Side-chain substitutions in a nanobody against a Streptomyces DUF7683 protein

The starting design was a 113-residue nanobody, modelled against the strands and adjoining loops of a DUF7683 domain-containing protein from Streptomyces. All structures and binding outcomes described here were computed, and none was measured. Residues are numbered sequentially along each chain, without an antibody numbering scheme.

Target sequence, possibly one domain of the protein: MGSTHYTVTAYPKDSDFPAGETELTDADPAFLAGLFGIPVERFVDVYPMDAGHMAVLERTAGLAFDPAVYDYFLEVTAG

Starting nanobody: EVQLVESGGGVVQPGGSLRLSCVASRIPISLYRLAWYRQTPGNQRDWLATIFIGGATRYADSVKGRFTVSRDNAKNTVYLQMNSLRPEDTALYYCRDSVRDYWGQGTLVTVSS

Predicted structure:
């Protein structure tokens, strides 16, 4: 099986083009899936992030979010 | 080659509704990240909405609550449902394959009394 990648992608409010991407290289897949309320074996998609998701990842992964400027998604990809 | 064909444009009164279609060829629509854009003469194309491969959606603030994007895999089609139309929504509407940067030819929507 290929490896799974978890990326936080920032989209400007008025654009379909991402402004930035941050890969979560140290993230526990079960933790992330639980945060989004999805069984880890089905956690293979693109998920919108809300304020709760952002607060958790700020604390646990040291990420910074500016939701007034960007929409954020967690993108899960497998090789 | 990939082709995207928009349809469903027409003339409608303010407050009316239209549903636009974007039909894809060669690749199942479920493998596309598709976006809707619109353009008035002399202006840049404005992004409106995106449907991601897994079905999540995102909308520009100007259309949020009025426009809905959806997908029908059996028909290989993405739709843009436009409600509560205003004269300002008059434009040429395009769908775009965001991954491969392909555009359709557009379908004209005119909102006029």
């Amino acid at each position: 099986m290929g490896s799974t990648h978890y990326t936080v992608t920032a989209y400007p409010k008025d654009s379909d083009f991402p402004a930035g991407e941050t890969e979560l290289t140290d993230a526990d897949p079960a933790f992330l899936a639980g945060l989004f309320g999805i069984p880890v074996e089905r956690f293979v998609d693109v998920y919108p992030m809300d304020a709760g998701h952002m607060a958790v990842l700020e604390r646990t992964a040291g990420l910074a979010f500016d939701p007034a400027v960007y929409d954020y998604f967690l993108e899960v990809t497998a090789g | 080659e990939v082709q995207l064909v928009e349809s469903g444009g027409g003339v409608v009164q303010p407050g009316g509704s239209l549903r636009l279609s974007c039909v894809a060829s060669r690749i199942p629509i479920s493998l596309y990240r598709l976006a809707w854009y619109r353009q008035t003469p002399g202006n840049q194309r404005d992004w409106l909405a995106t449907i991601f491969i897994g079905g999540a959606t995102r909308y520009a603030d100007s259309v949020k609550g009025r426009f809905t994007v959806s997908r029908d895999n059996a028909k290989n089609t993405v739709y843009l449902q436009m409600n509560s139309l205003r004269p300002e929504d008059t434009a040429l509407y395009y769908c775009r394959d965001s991954v491969r940067d392909y555009w359709g030819q557009g379908t004209l929507v005119t909102v006029s009394s």

From the binder's CDR2, Phe52 rested on target residues Tyr11, Val46 and Phe73, while Arg58 reached target Asp71 and the backbone of a nearby loop. Framework Trp47 lay along that loop, whose Asp16 was engaged by binder residues Thr50, Arg96 and Ser98. From CDR1, Arg33 met target Tyr11 and Glu75. This design was the first lead, and each variant was built on and compared with the lead of the moment.

Phe52Glu was predicted to destabilize the complex greatly. The phenyl ring had covered target Tyr11, Val46 and Phe73, and with glutamate the nanobody could not be placed reliably. A carboxylate probably paid heavily for shedding water against this largely nonpolar patch.

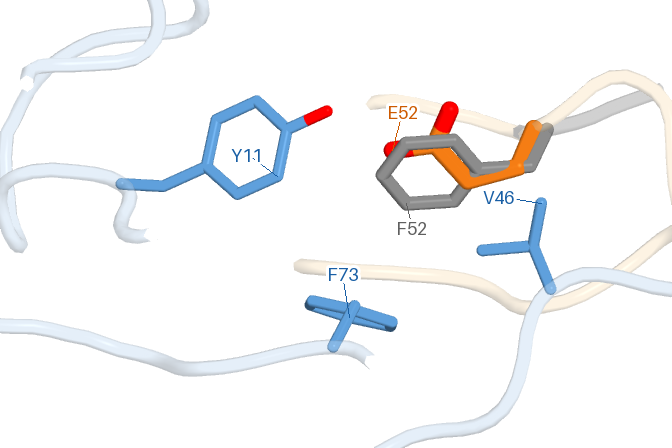
Phe52Glu overlaid on the earlier pose near target Tyr11, Val46 and Phe73, with the old side chain gray, the new one orange and target residues blue. Each close-up shows one of several predicted models, with close polar atoms joined by dashes; the discussion ignores those that don't recur across predictions.

With Thr50Tyr, computed binding went down. Threonine had formed a hydrogen bond with target Asp16, and the variant's binding mode was uncertain. Tyrosine also has a hydroxyl, but carries it on a ring that may have been too large here.

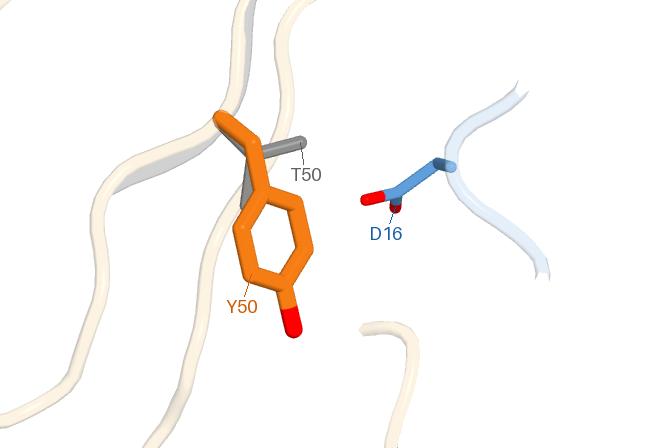
Thr50Tyr overlaid on the earlier pose, beside target Asp16.

Ala35His/Gly54Ile made the modelled interaction much weaker. The original residues had only grazed target Asp16 and Asp45, respectively, and no dependable pose emerged after the change. Either larger side chain could have crowded the interface.

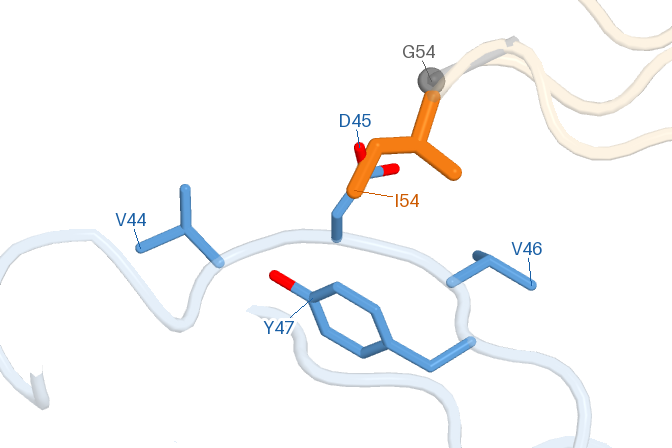
Gly54Ile on the earlier pose, with target Val44, Asp45, Val46 and Tyr47.

The Thr50Lys variant was expected to be a weaker binder. Lysine could in principle have replaced the hydrogen bond to target Asp16 with a salt bridge, but the model did not settle on a clear arrangement. Complementary charge was apparently insufficient, perhaps because the long side chain fitted poorly.

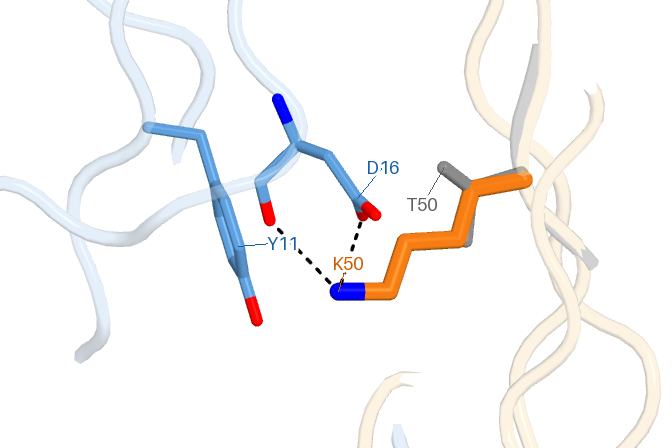
Thr50Lys with target Tyr11 and Asp16.

With Gly54Tyr/Arg58Ala, the modelled interface deteriorated sharply. Arg58 had lain against target Tyr11 and Phe73, paired with Asp71 and donated hydrogen bonds to the backbone of Pro12 and Ser15. A methyl group cannot supply that network, which could explain the loss of a defined pose, although the tyrosine may have contributed.

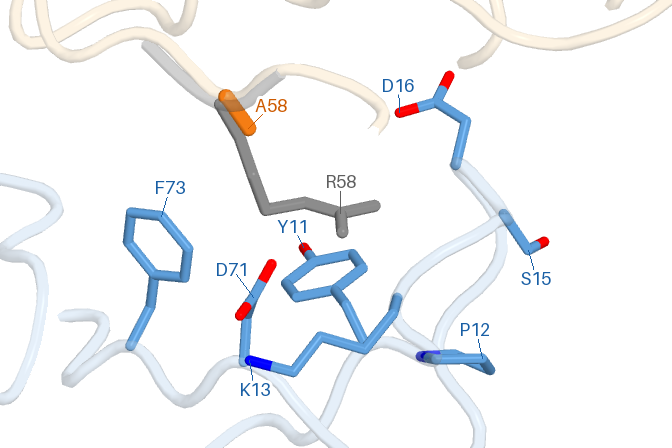
Arg58Ala on the earlier pose, among target residues including Tyr11, Pro12, Ser15, Asp71 and Phe73.

Ala35Val/Ala56Val lowered computed binding. Ala35 had lightly touched target Asp16, and Ala56 had brushed target Val46, Pro48 and Phe73. The variant's placement was uncertain, but one or both sites may have lacked room for valine: a light contact need not imply a cavity.

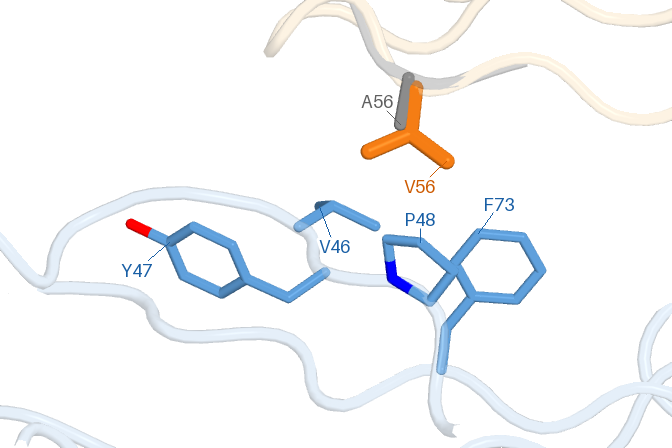
Ala56Val on the earlier pose, with target Val46, Tyr47, Pro48 and Phe73.

Arg33Tyr/Arg96Ser was predicted to destabilize the complex severely. Arg33 had formed a salt bridge with target Glu75, while Arg96 had paired with target Asp16 and leaned on Phe17. No reliable pose remained, plausibly because positive charge had been withdrawn from an acidic surface.

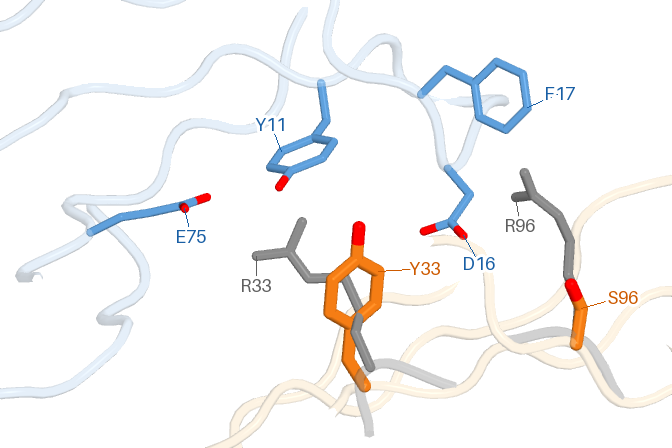
Arg33Tyr/Arg96Ser on the earlier pose, with target Tyr11, Asp16, Phe17 and Glu75.

Arg33Tyr/Gly54Ser was expected to give a far weaker binder. Although Arg96 was present this time, the binding mode was again unresolved. Suspicion fell on the loss of Arg33's bonds to target Tyr11 and Glu75, but the serine near target Asp45 prevented a clean attribution.

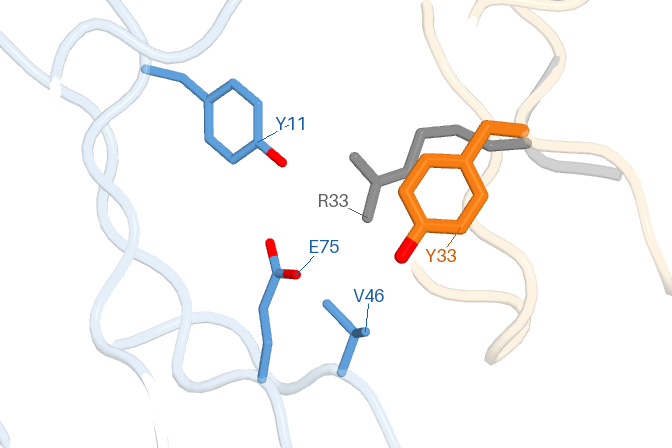
Arg33Tyr on the earlier pose, with target Tyr11, Val46 and Glu75.

With Arg33Lys/Ile53Pro, computed binding went up, and this variant became the current lead. Lysine kept the positive charge and the hydrogen bond to target Tyr11, while its salt bridge went to Asp16 instead of Glu75. Position 53 made no persistent target contact before or after, though proline may have stiffened CDR2. The contributions of the two substitutions could not be separated.

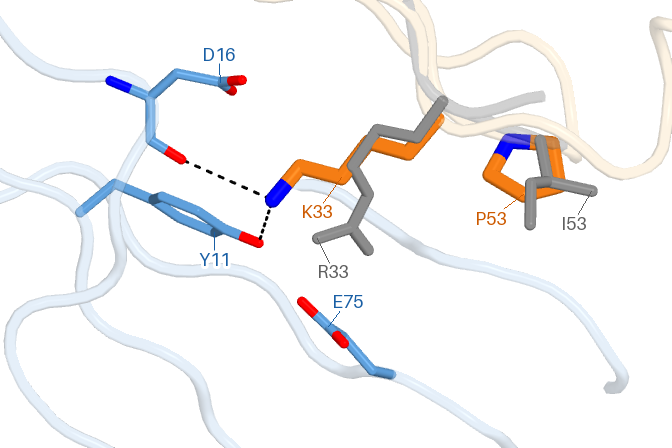
Arg33Lys/Ile53Pro with target Tyr11, Asp16 and Glu75.

Gly54Tyr, made alone on the current lead, weakened the modelled interaction. Tyrosine lay against target Asp45, which glycine had only skimmed, so added contact brought no benefit. The ring may have hindered hydration of the carboxylate, or the loop may have needed backbone angles that glycine adopts most easily.

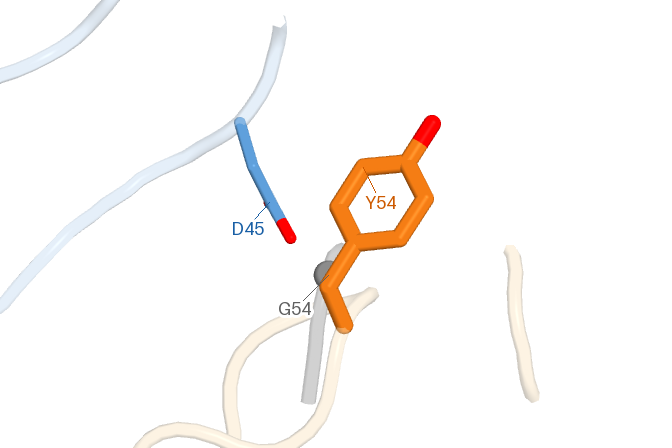
Gly54Tyr beside target Asp45.

Phe52Ile/Ala56Ile caused the modelled interface to deteriorate greatly. Both original residues had touched target Val46 and Phe73, and the variant had no trustworthy pose. Hydrophobicity alone seemed inadequate: Ile52 lacked a flat aromatic face, and Ile56 may have been too bulky.

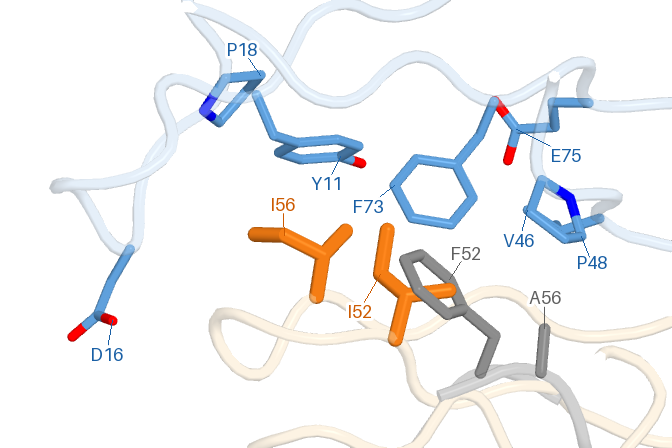
Phe52Ile/Ala56Ile among target residues including Tyr11, Val46, Pro48 and Phe73.

Gly54Pro was predicted to destabilize the complex. Proline pressed against target Asp45 and Val46, but binder Arg58 lost its close packing with target Asp71. Restricting the backbone at position 54 may have disturbed the fit farther along CDR2.

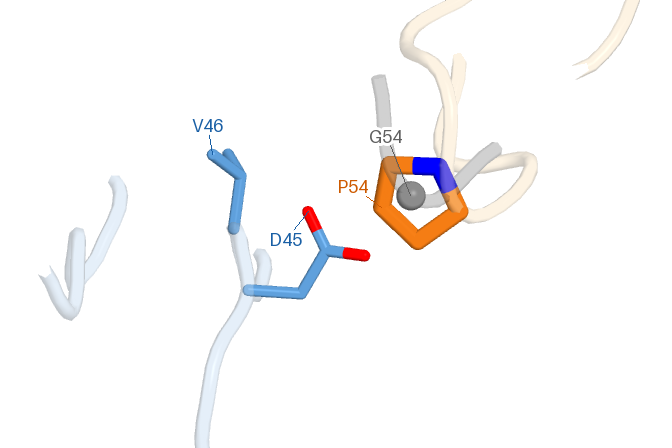
Gly54Pro with target Asp45 and Val46.

Arg58Lys strengthened the modelled interaction and was carried forward. Lysine preserved the packing against target Tyr11, Asp71 and Phe73, the salt bridge to Asp71 and the hydrogen bonds to the backbone of Pro12 and Ser15. It also bonded to the backbone of target Lys13, suggesting that its compact ammonium group suited this loop better than a broad guanidinium. Elsewhere, binder Pro53 settled against target Val46 and gained a main-chain hydrogen bond with it, while binder Ser98 met target Phe17.

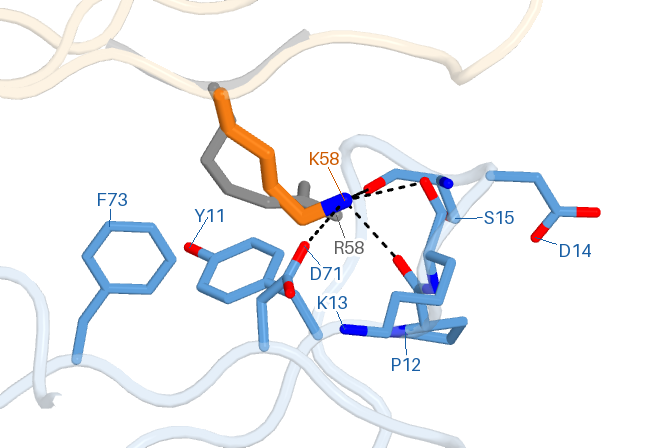
Arg58Lys with target Tyr11 through Ser15, Asp71 and Phe73.

Ser30Arg/Arg100Asp was predicted to stabilize the complex, and both substitutions joined the current lead. Ser30 had made no lasting contact, whereas arginine formed a salt bridge with target Asp45. Binder Arg96 regained its bridge to target Asp16, which had lapsed since the starting design, and Ser98 lost its contact with target Phe17. The Arg30 bridge was a plausible cause of the gain, but position 100, although without steady contact in either form, could have acted indirectly.

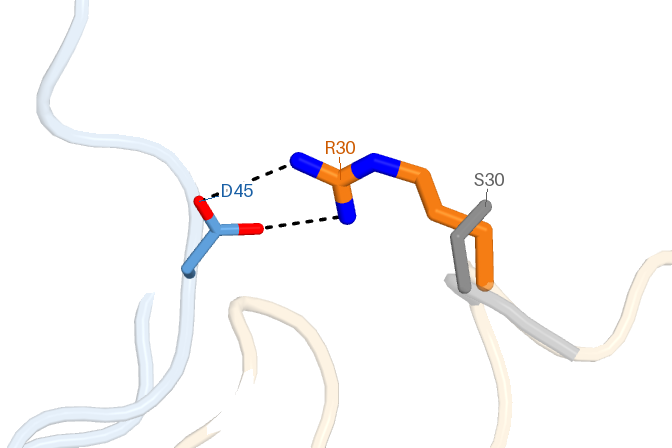
Ser30Arg beside target Asp45.

With Phe52Leu/Lys58Arg, computed binding fell steeply. The variant gave up the ring facing target Tyr11, Val46 and Phe73, undid the favorable lysine substitution, and could not be positioned with confidence. Since earlier leads had accommodated Arg58, the missing ring was a likely contributor, though its effect was not isolated.

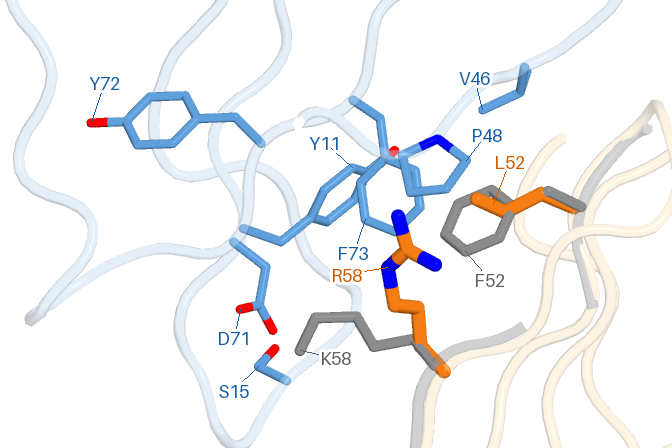
Phe52Leu/Lys58Arg on the earlier pose, among target residues including Tyr11, Ser15, Val46, Asp71 and Phe73.

Gly54Pro, now made on the lead carrying Arg30, Lys58 and Asp100, was expected to give a much weaker binder. Glycine had still made only glancing contact with target Asp45, yet this time proline left no well-defined pose. The contacts did not explain why the penalty was larger in this background.

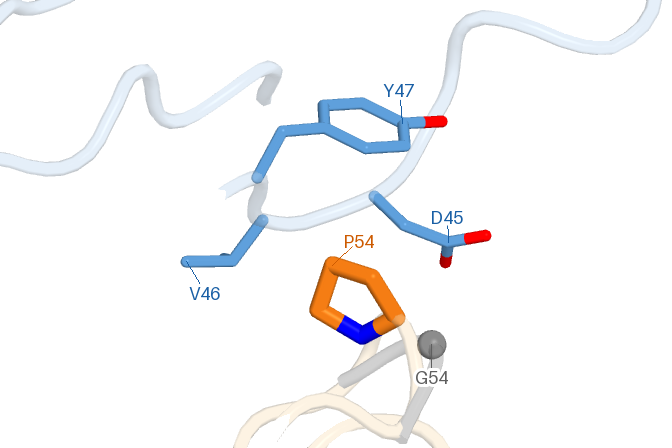
Gly54Pro on the earlier pose, with target Asp45, Val46 and Tyr47.

Arg30His/Lys58Trp made the modelled interaction far weaker. The original residues had formed salt bridges with target Asp45 and Asp71, respectively, and the variant's orientation was uncertain. Histidine is mostly uncharged at neutral pH, and bulky tryptophan was unlikely to reproduce lysine's bonds to the target backbone, so either could have been responsible.

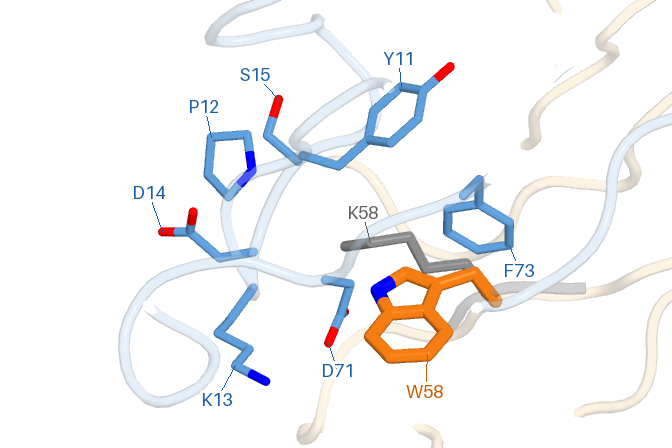
Lys58Trp on the earlier pose, with target Tyr11 through Ser15, Asp71 and Phe73.

With Thr50Ile, the modelled interface improved, and the substitution was kept. Isoleucine gave up the hydrogen bond to target Asp16 but stayed in contact with it. Binder Tyr37 gained packing against Asp16, and binder Lys33 lost a hydrogen bond to that residue's backbone while gaining a salt bridge to target Glu75. Binder Asp61 also came near target Asp14, a potentially repulsive pairing. Together with the tyrosine and lysine variants, this suggested that a compact, beta-branched shape mattered more at position 50 than polarity.

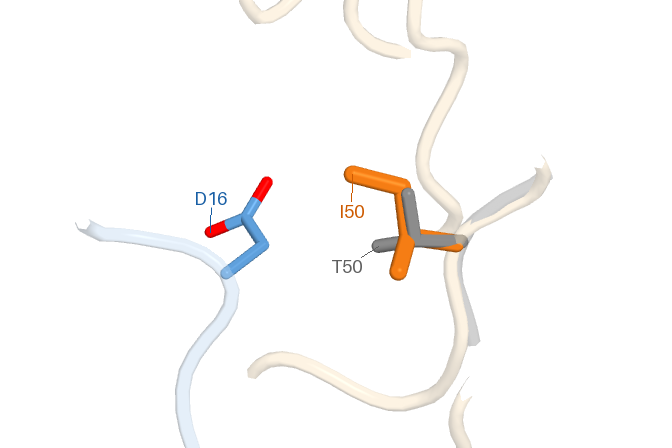
Thr50Ile beside target Asp16.

This variant was the best design overall and was expected to be a far stronger binder than the start. It carried Ser30Arg/Arg33Lys/Thr50Ile/Ile53Pro/Arg58Lys/Arg100Asp, and its interface was predicted with confidence.

Final nanobody: EVQLVESGGGVVQPGGSLRLSCVASRIPIRLYKLAWYRQTPGNQRDWLAIIFPGGATKYADSVKGRFTVSRDNAKNTVYLQMNSLRPEDTALYYCRDSVDDYWGQGTLVTVSS

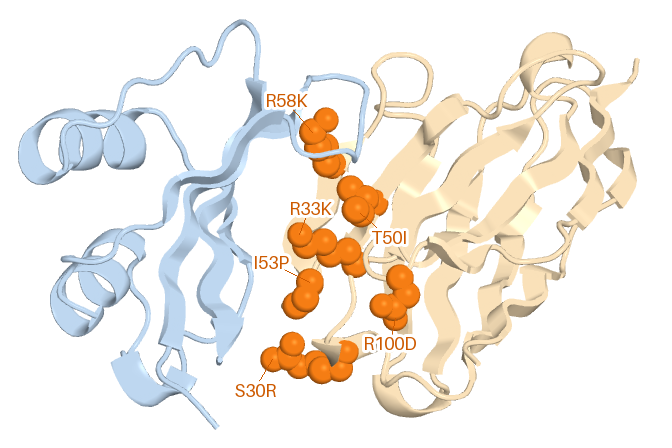
The whole final complex, with the target pale blue, the binder pale orange and side chains that differ from the start as orange spheres.

Overall, the predictions favored a binder with an aromatic center and well-placed positive charges around it. Binder Phe52 covered the target's Tyr11, Val46 and Phe73 patch, with Pro53 alongside on Val46. Binder Arg30, Lys33, Lys58 and Arg96 paired with target Asp45, Glu75, Asp71 and Asp16, respectively, and lysine was preferred to arginine at position 58, where it also bonded to the target backbone. Around target Asp16, the favored arrangement combined packing from binder Trp47 and a beta-branched Ile50 with hydrogen bonds from Tyr37 and Ser98.

The predictions disfavored an acidic residue at binder position 52, long or bulky side chains at 50, and tyrosine or proline in place of Gly54. Less directly, because the evidence came from paired substitutions, they argued against aliphatic replacements for Phe52, enlarging Ala35 or Ala56, and removing the positive charges that faced the target's carboxylates.